Scientist: The target is a DUF6894 family protein from Mesorhizobium.

Target sequence: MAHGTTSSPPNLGLESLTDSRNNMPRYFLDLYNGDGLTVDREGQVFDTRERLRREAIRILPDIVRDEILEGDRTAITVKVRDENGRQVFEASLVVSSGWCD

Starting nanobody, numbered sequentially along the chain: QVQLQESGGGLVQPGGSLRLSCAASGDSDPPLRVGWYRQSPGKQRELVATIYWPGYTFHVYSVKGRFTISRENAKNAWYLQMNSLKPEDTGVYYCHARGSDDEESWGQGTQVTVSS

Backbone model:
């Protein structure tokens, strides 16, 4: 009983256990671009799953817009991990091109 | 809205180095994409490097291997380390940020001059 399952700073006053923290989840987005992997070590806080989804997907076309596409196939994938290291979302952008005769 | 202020520009000889800084204030939401752009006299502003919220970076070919974009999220700051500078790197360098609401902000720019 006593306190919730969360730990607080060492505050032995008891009456200061009214801590209402903003429990906005932190997510980590790893990016796979060709042979490269960028690991997100800091993470970002998102208040909703929908905002997380939107920004995770949006990074794909942003990268394409900033880079020049090369070759006949380009695949960029984001994989989102929660604070427990569990993958909770994935999105890919694939560009394939070729001359048609 | 996020307000951006650049610093660290100056006059440097070819082969030298500079480190540009961009500090953000005013908005509590961190930007999701930050880029450095530069503008030479008589030319359009061009992208130099970007960093995205997961830490992914991109550098244009002309600066790859010489310039490095980085960030310090705790300070709401972004950096452009510029090494092996060339006269063609001369220009005004701007920091640009895009937030989650598609709000875009530009700094006022910092002059970089590479001259022997």
């Amino acid at each position: 009983m006593a306190h919730g399952t969360t730990s607080s700073p060492p505050n032995l006053g008891l009456e200061s256990l009214t801590d209402s923290r903003n429990n906005m989840p932190r997510y980590f987005l790893d990016l796979y671009n060709g042979d490269g992997l960028t690991v997100d070590r800091e993470g970002q806080v998102f208040d909703t799953r929908e905002r997380l989804r939107r920004e995770a997907i949006r990074i794909l076309p942003d990268i394409v817009r900033d880079e020049i596409l090369e070759g006949d196939r380009t695949a960029i994938t984001v994989k989102v991990r929660d604070e427990n290291g569990r993958q909770v979302f994935e999105a890919s952008l694939v560009v394939s091109s070729g001359w048609c005769d | 809205q996020v307000q951006l202020q650049e610093s660290g520009g100056g006059l440097v000889q070819p082969g030298g180095s500079l480190r540009l800084s961009c500090a953000a204030s005013g908005d509590s939401d961190p930007p999701l994409r930050v880029g450095w752009y530069r503008q030479s006299p008589g030319k359009q502003r061009e992208l130099v490097a970007t960093i995205y919220w997961p830490g992914y970076t991109f550098h244009v070919y002309s600066v790859k291997g010489r310039f490095t974009i980085s960030r310090e999220n705790a300070k709401n700051a972004w950096y452009l380390q510029m090494n092996s500078l060339k006269p063609e790197d001369t220009g005004v360098y701007y920091c640009h940020a895009r937030g989650s609401d598609d709000e875009e902000s530009w700094g006022q720019g910092t002059q970089v001059t590479v001259s022997s």

Colleague: The structures are computed models, so every effect on binding is a prediction rather than a measurement.

Scientist: Does the mutant with Y52M in CDR2 and R98H in CDR3 bind more tightly than the starting design?

Colleague: No, less tightly, by prediction. Methionine loses the tyrosine's packing on the target's I59 and its hydrogen bond to D66. Histidine hydrogen-bonds to target R58 but gives up a salt bridge with D62. Either substitution could be responsible.

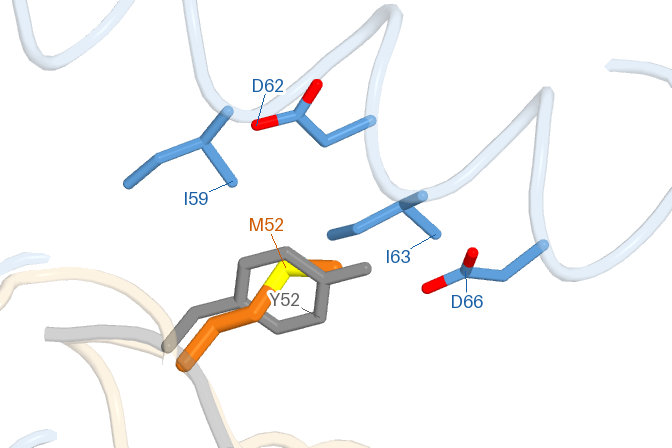
Y52M beside target I59, D62, I63 and D66, with the old side chain gray, the new one orange and the target's residues blue. Dashes in these pictures mark polar contacts in a single prediction; the description keeps to bonds found in a majority of the models.

Scientist: Does P54L, in CDR2, sacrifice binding strength?

Colleague: Yes, predicted strength falls. Leucine keeps proline's contacts with target L29, D40 and I59 and adds L31 and T38, while the binder's Y56 loses T38. Proline's rigid ring may help shape this loop.

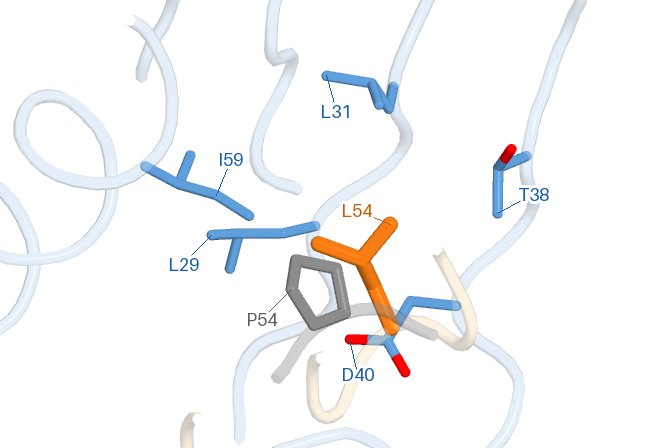
P54L with target L29, L31, T38, D40 and I59.

Scientist: Would S100F, in CDR3, strengthen the binder's grip?

Colleague: Yes, it is expected to. Serine only grazes the target's R51 and E55, whereas phenylalanine packs against F46 and R51, probably burying surface that serine is too small to cover. This mutant becomes the running best.

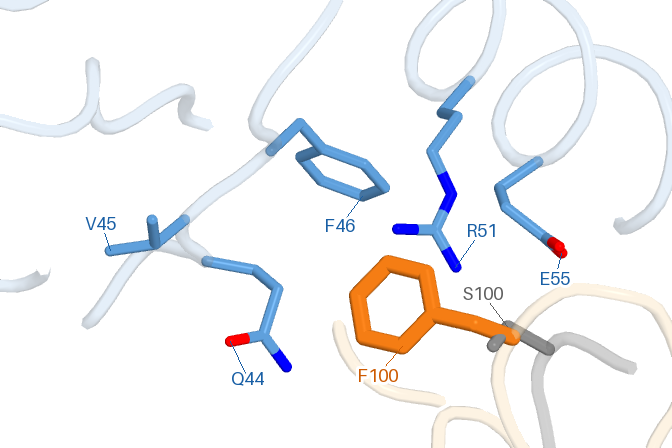
S100F with target Q44, F46, R51 and E55.

Scientist: Does L32W, in CDR1, improve binding, or is it a liability?

Colleague: Neither; it's predicted to be about neutral. The side chain moves from E55 to I59 along the target's helix, but the binder's Y52 loses I59 and its W53 loses L29 and F46. Gains and losses seem to cancel, and leucine stays.

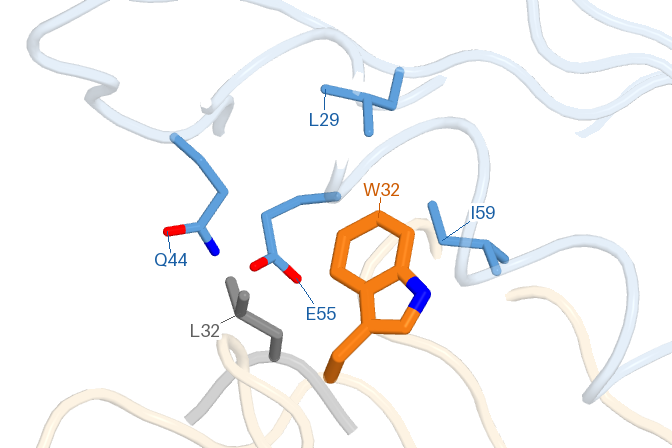
L32W with target L29, Q44, E55 and I59.

Scientist: In which direction does R33S, also in CDR1, push binding?

Colleague: Downward, in the model. Arginine forms a salt bridge with target D66, despite the positive R65 nearby. Serine makes no lasting contact, the binder shifts, and its L47 and Y52 lose D66 too. The arginine may help position the nanobody.

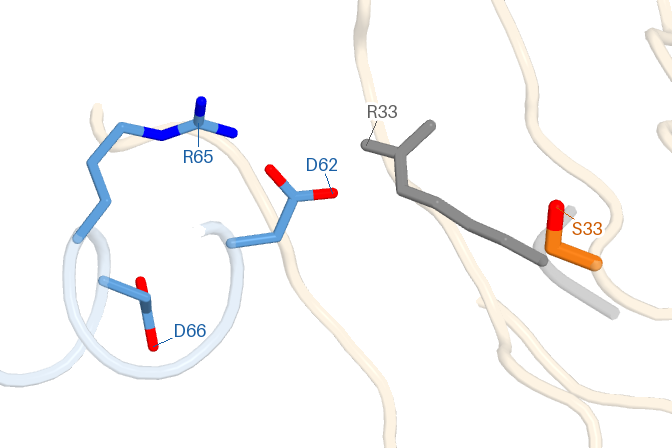
R33S with target D62, R65 and D66.

Scientist: Does the P54I mutant bind more tightly than the running best?

Colleague: No, it is predicted to bind less tightly. Isoleucine keeps proline's partners and adds L31 on a target strand, so the contacts don't explain the drop. As with leucine, losing proline's backbone constraint is a plausible cause.

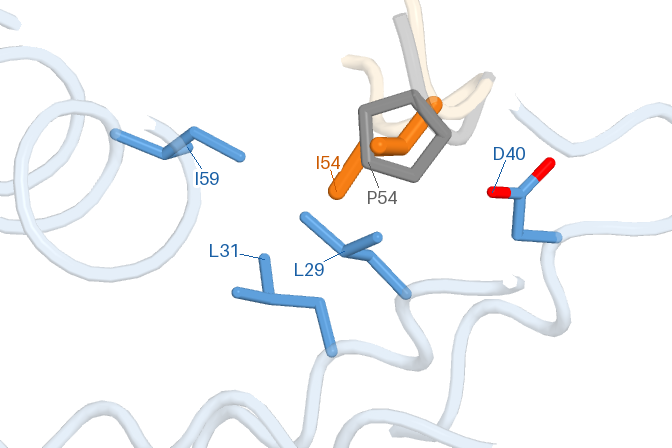
P54I with target L29, L31, D40 and I59.

Scientist: Does R33Y cost any strength?

Colleague: Yes, modelled binding weakens. Tyrosine forfeits the salt bridge to target D66 and merely brushes R58, I59 and D62. Bulk apparently cannot stand in for arginine on this charged helix.

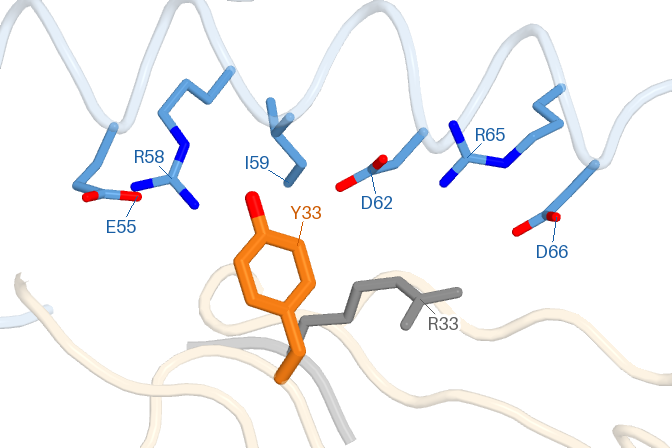
R33Y with target R58, I59, D62, R65 and D66.

Scientist: Would Y52V tighten the grip?

Colleague: No, it loosens the predicted grip. Tyrosine lies across target I59, D62 and I63, hydrogen-bonding to D66 and the backbone of D62. Valine touches only I63, which suggests this site needs both the broad ring and its hydroxyl.

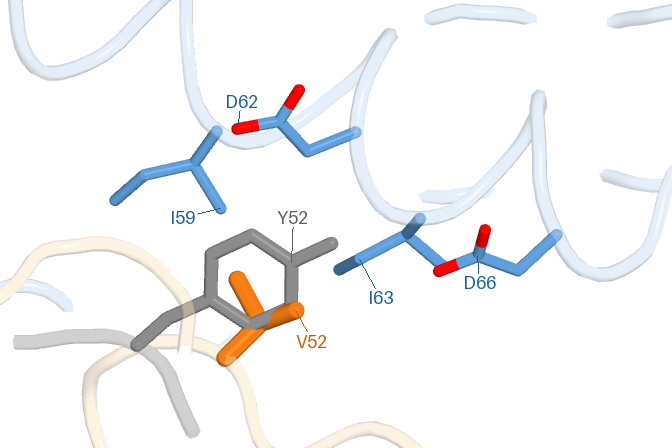
Y52V with target I59, D62, I63 and D66.

Scientist: Is R33K an improvement or a liability?

Colleague: A predicted liability. Lysine stays positive and pairs with target D62 instead of D66, while the binder's R98 loses a salt bridge to E55 and its F100 leaves R51. Charge alone seems insufficient; arginine's longer reach and broader hydrogen-bonding tip may matter.

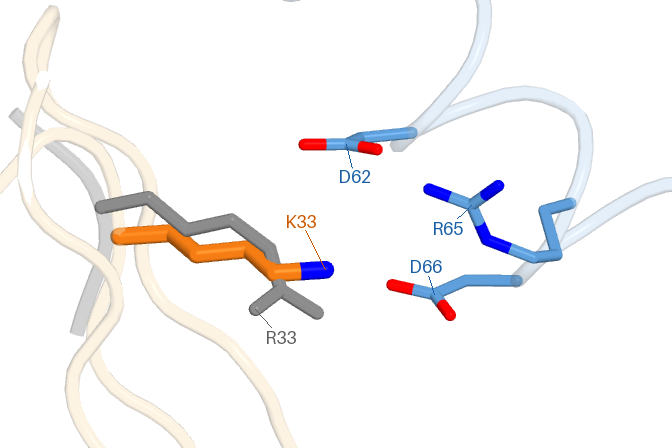
R33K with target D62, R65 and D66.

Scientist: Which way does binding move with P54I plus D101S in CDR3?

Colleague: Downward, as computed. Isoleucine exchanges target D40 for L31, and serine gives up the aspartate's salt bridges to target R51 and R54. Since P54I already does worse alone, the drop can't be pinned on those bridges.

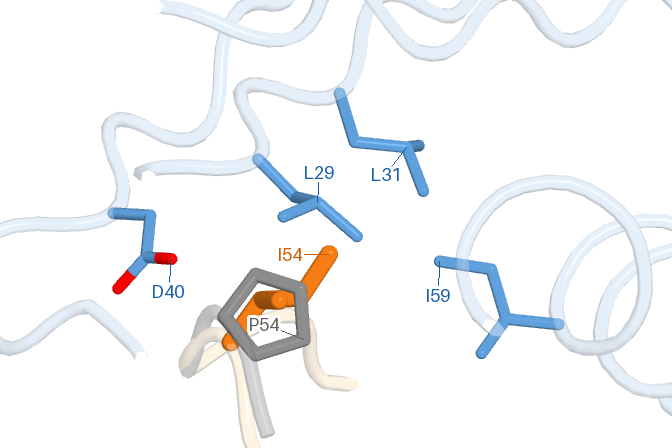
P54I with target L29, L31, D40 and I59.

Scientist: Does a mutant combining L32W and R98L bind more tightly than the running best?

Colleague: Yes, more tightly, the models predict, and both substitutions carry forward. Where L32 rests on target E55, tryptophan hydrogen-bonds to it and covers R58, I59 and D62. Leucine at 98 makes no stable contact, losing arginine's salt bridges to E55 and D62 but also its likely repulsion with R58. The binder's R33 and Y52 switch their polar bonds from D66 to D62. L32W alone is neutral, so removing R98 may let the tryptophan settle against the helix, though R98L has no mutant of its own.

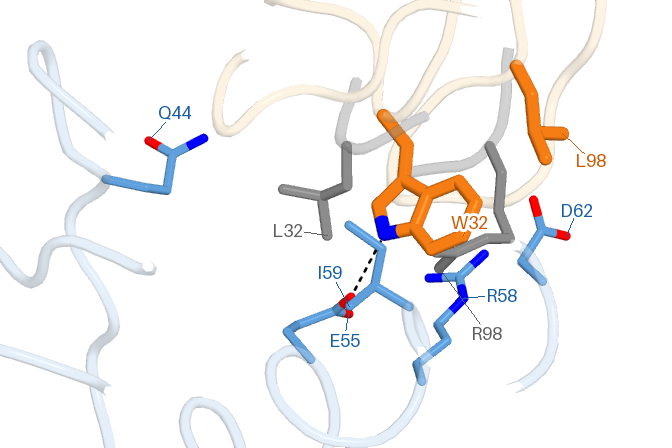
L32W and R98L with target E55, R58, I59 and D62.

Scientist: Does G99A, in CDR3, sacrifice strength?

Colleague: No, predicted strength is roughly preserved. Both residues only skim target R58, so the added methyl seems to have little to do. The running best keeps glycine.

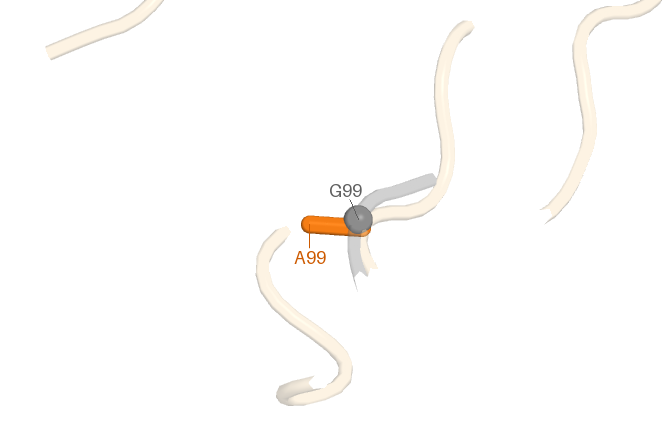
G99A, with no target residue close enough to be drawn.

Scientist: Would W53F, in CDR2, strengthen the grip?

Colleague: Yes, it strengthens predicted binding, giving a new running best. Phenylalanine keeps tryptophan's contacts with target L29, Q44 and F46 and adds E55 and I59, while the binder's F100 gains Q44. The smaller ring probably fits better between the target's strand and helix.

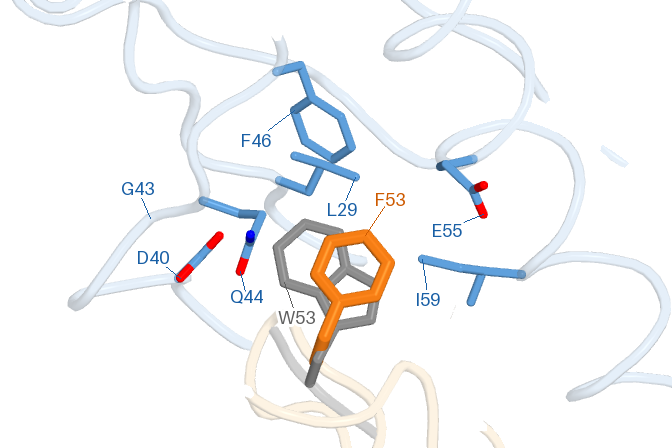
W53F with target L29, Q44, F46, E55 and I59.

Scientist: Do F53Y and F58L, both in CDR2, help or hurt?

Colleague: They're a large predicted liability. Tyrosine leaves target L29, F46, E55 and I59 and hydrogen-bonds to D40 and the backbone of G43. Leucine keeps phenylalanine's contacts with target D66 and E67 and adds I63. The hydroxyl may draw the ring out of its hydrophobic site, but neither substitution is isolated.

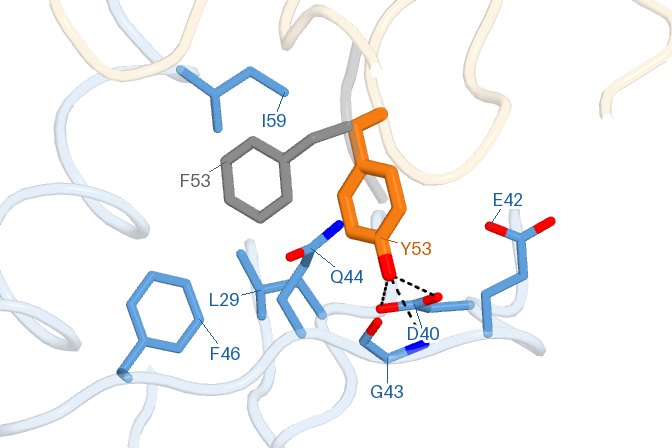
F53Y with target L29, D40, G43, Q44, F46 and I59.

Scientist: Where do F53I and G99D together push binding?

Colleague: Sharply downward, by prediction. Isoleucine retains only Q44 among the ring's target partners, and the binder's W32 loses its hydrogen bond to E55. Aspartate, like glycine, hardly reaches target R58. Lost aromatic packing is a likely cause, although G99D could contribute.

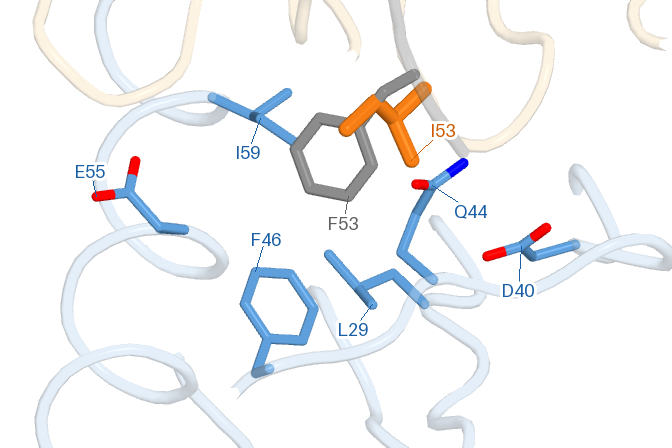
F53I with target L29, Q44, F46, E55 and I59.

Scientist: Does the F100W mutant bind more tightly than the running best?

Colleague: No, far less tightly in the model. Tryptophan touches the same target residues, Q44, F46 and E55, but the binder's F53 loses L29 and F46, and its W32 loses the bond to E55. The larger ring seems to crowd its neighbors.

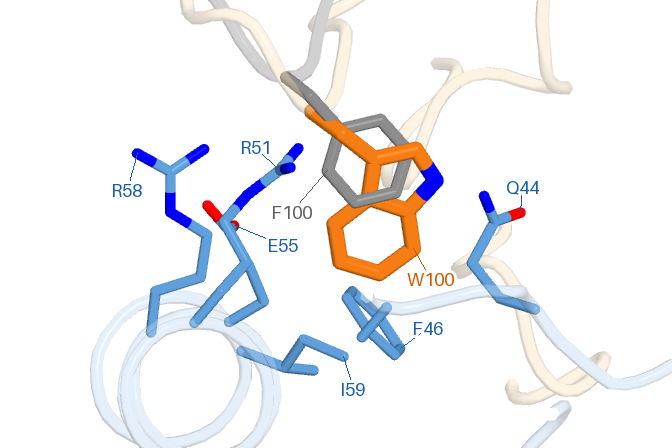
F100W with target Q44, F46 and E55.

Scientist: Does R33N give up any strength?

Colleague: Yes, a great deal of predicted strength. Asparagine loses the salt bridge to target D62 and finds no steady partner. The binder's Y52 also loses I63, and its F53 loses E55 and I59, again suggesting that arginine supports the surrounding interface.

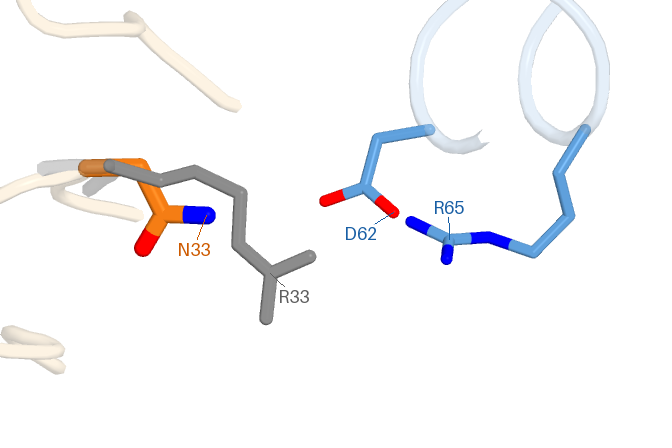
R33N with target D62 and R65.

Scientist: Would F100S firm up the grip?

Colleague: No, the predicted grip weakens. Serine hydrogen-bonds to target E55, and its backbone to R58, but the ring's packing on Q44, F46 and E55 disappears, as does the bond from the binder's W32 to E55. The new polar contacts apparently don't make up for that.

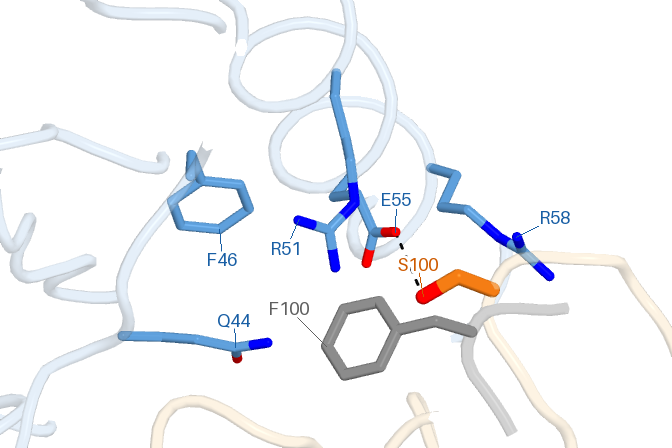
F100S with target Q44, F46, E55 and R58.

Scientist: Which design is best overall?

Colleague: The one carrying L32W, W53F, R98L and S100F. It is predicted to bind far better than the start, with a confidently modelled interface.

Final sequence: QVQLQESGGGLVQPGGSLRLSCAASGDSDPPWRVGWYRQSPGKQRELVATIYFPGYTFHVYSVKGRFTISRENAKNAWYLQMNSLKPEDTGVYYCHALGFDDEESWGQGTQVTVSS

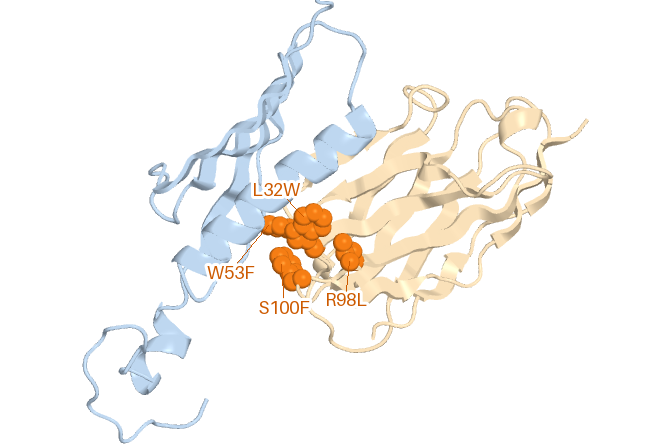
The final complex, with the target pale blue, the binder pale orange and side chains that differ from the start as orange spheres.

Scientist: So what does this target want from a binder?

Colleague: The predictions favor well-sized aromatic rings on its hydrophobic surface, with polar partners for the helix's acidic residues. Phenylalanine suits binder positions 53 and 100, around target F46, with proline at 54 against L29 and L31. Along the helix, they favor tyrosine at 52, arginine at 33 paired with target D62, and tryptophan at 32 accompanied by leucine at 98. The binder's Y56, N73 and D102 also form polar contacts, though no mutant probes them, and position 99 tolerates alanine.

The models argue against replacing R33, even with lysine, shrinking Y52, or trading P54 for leucine or isoleucine. They disfavor tryptophan at 53 or 100 and serine at 100, and, less certainly, tyrosine or isoleucine at 53. An added contact seems to help only when the neighboring side chains keep their fit.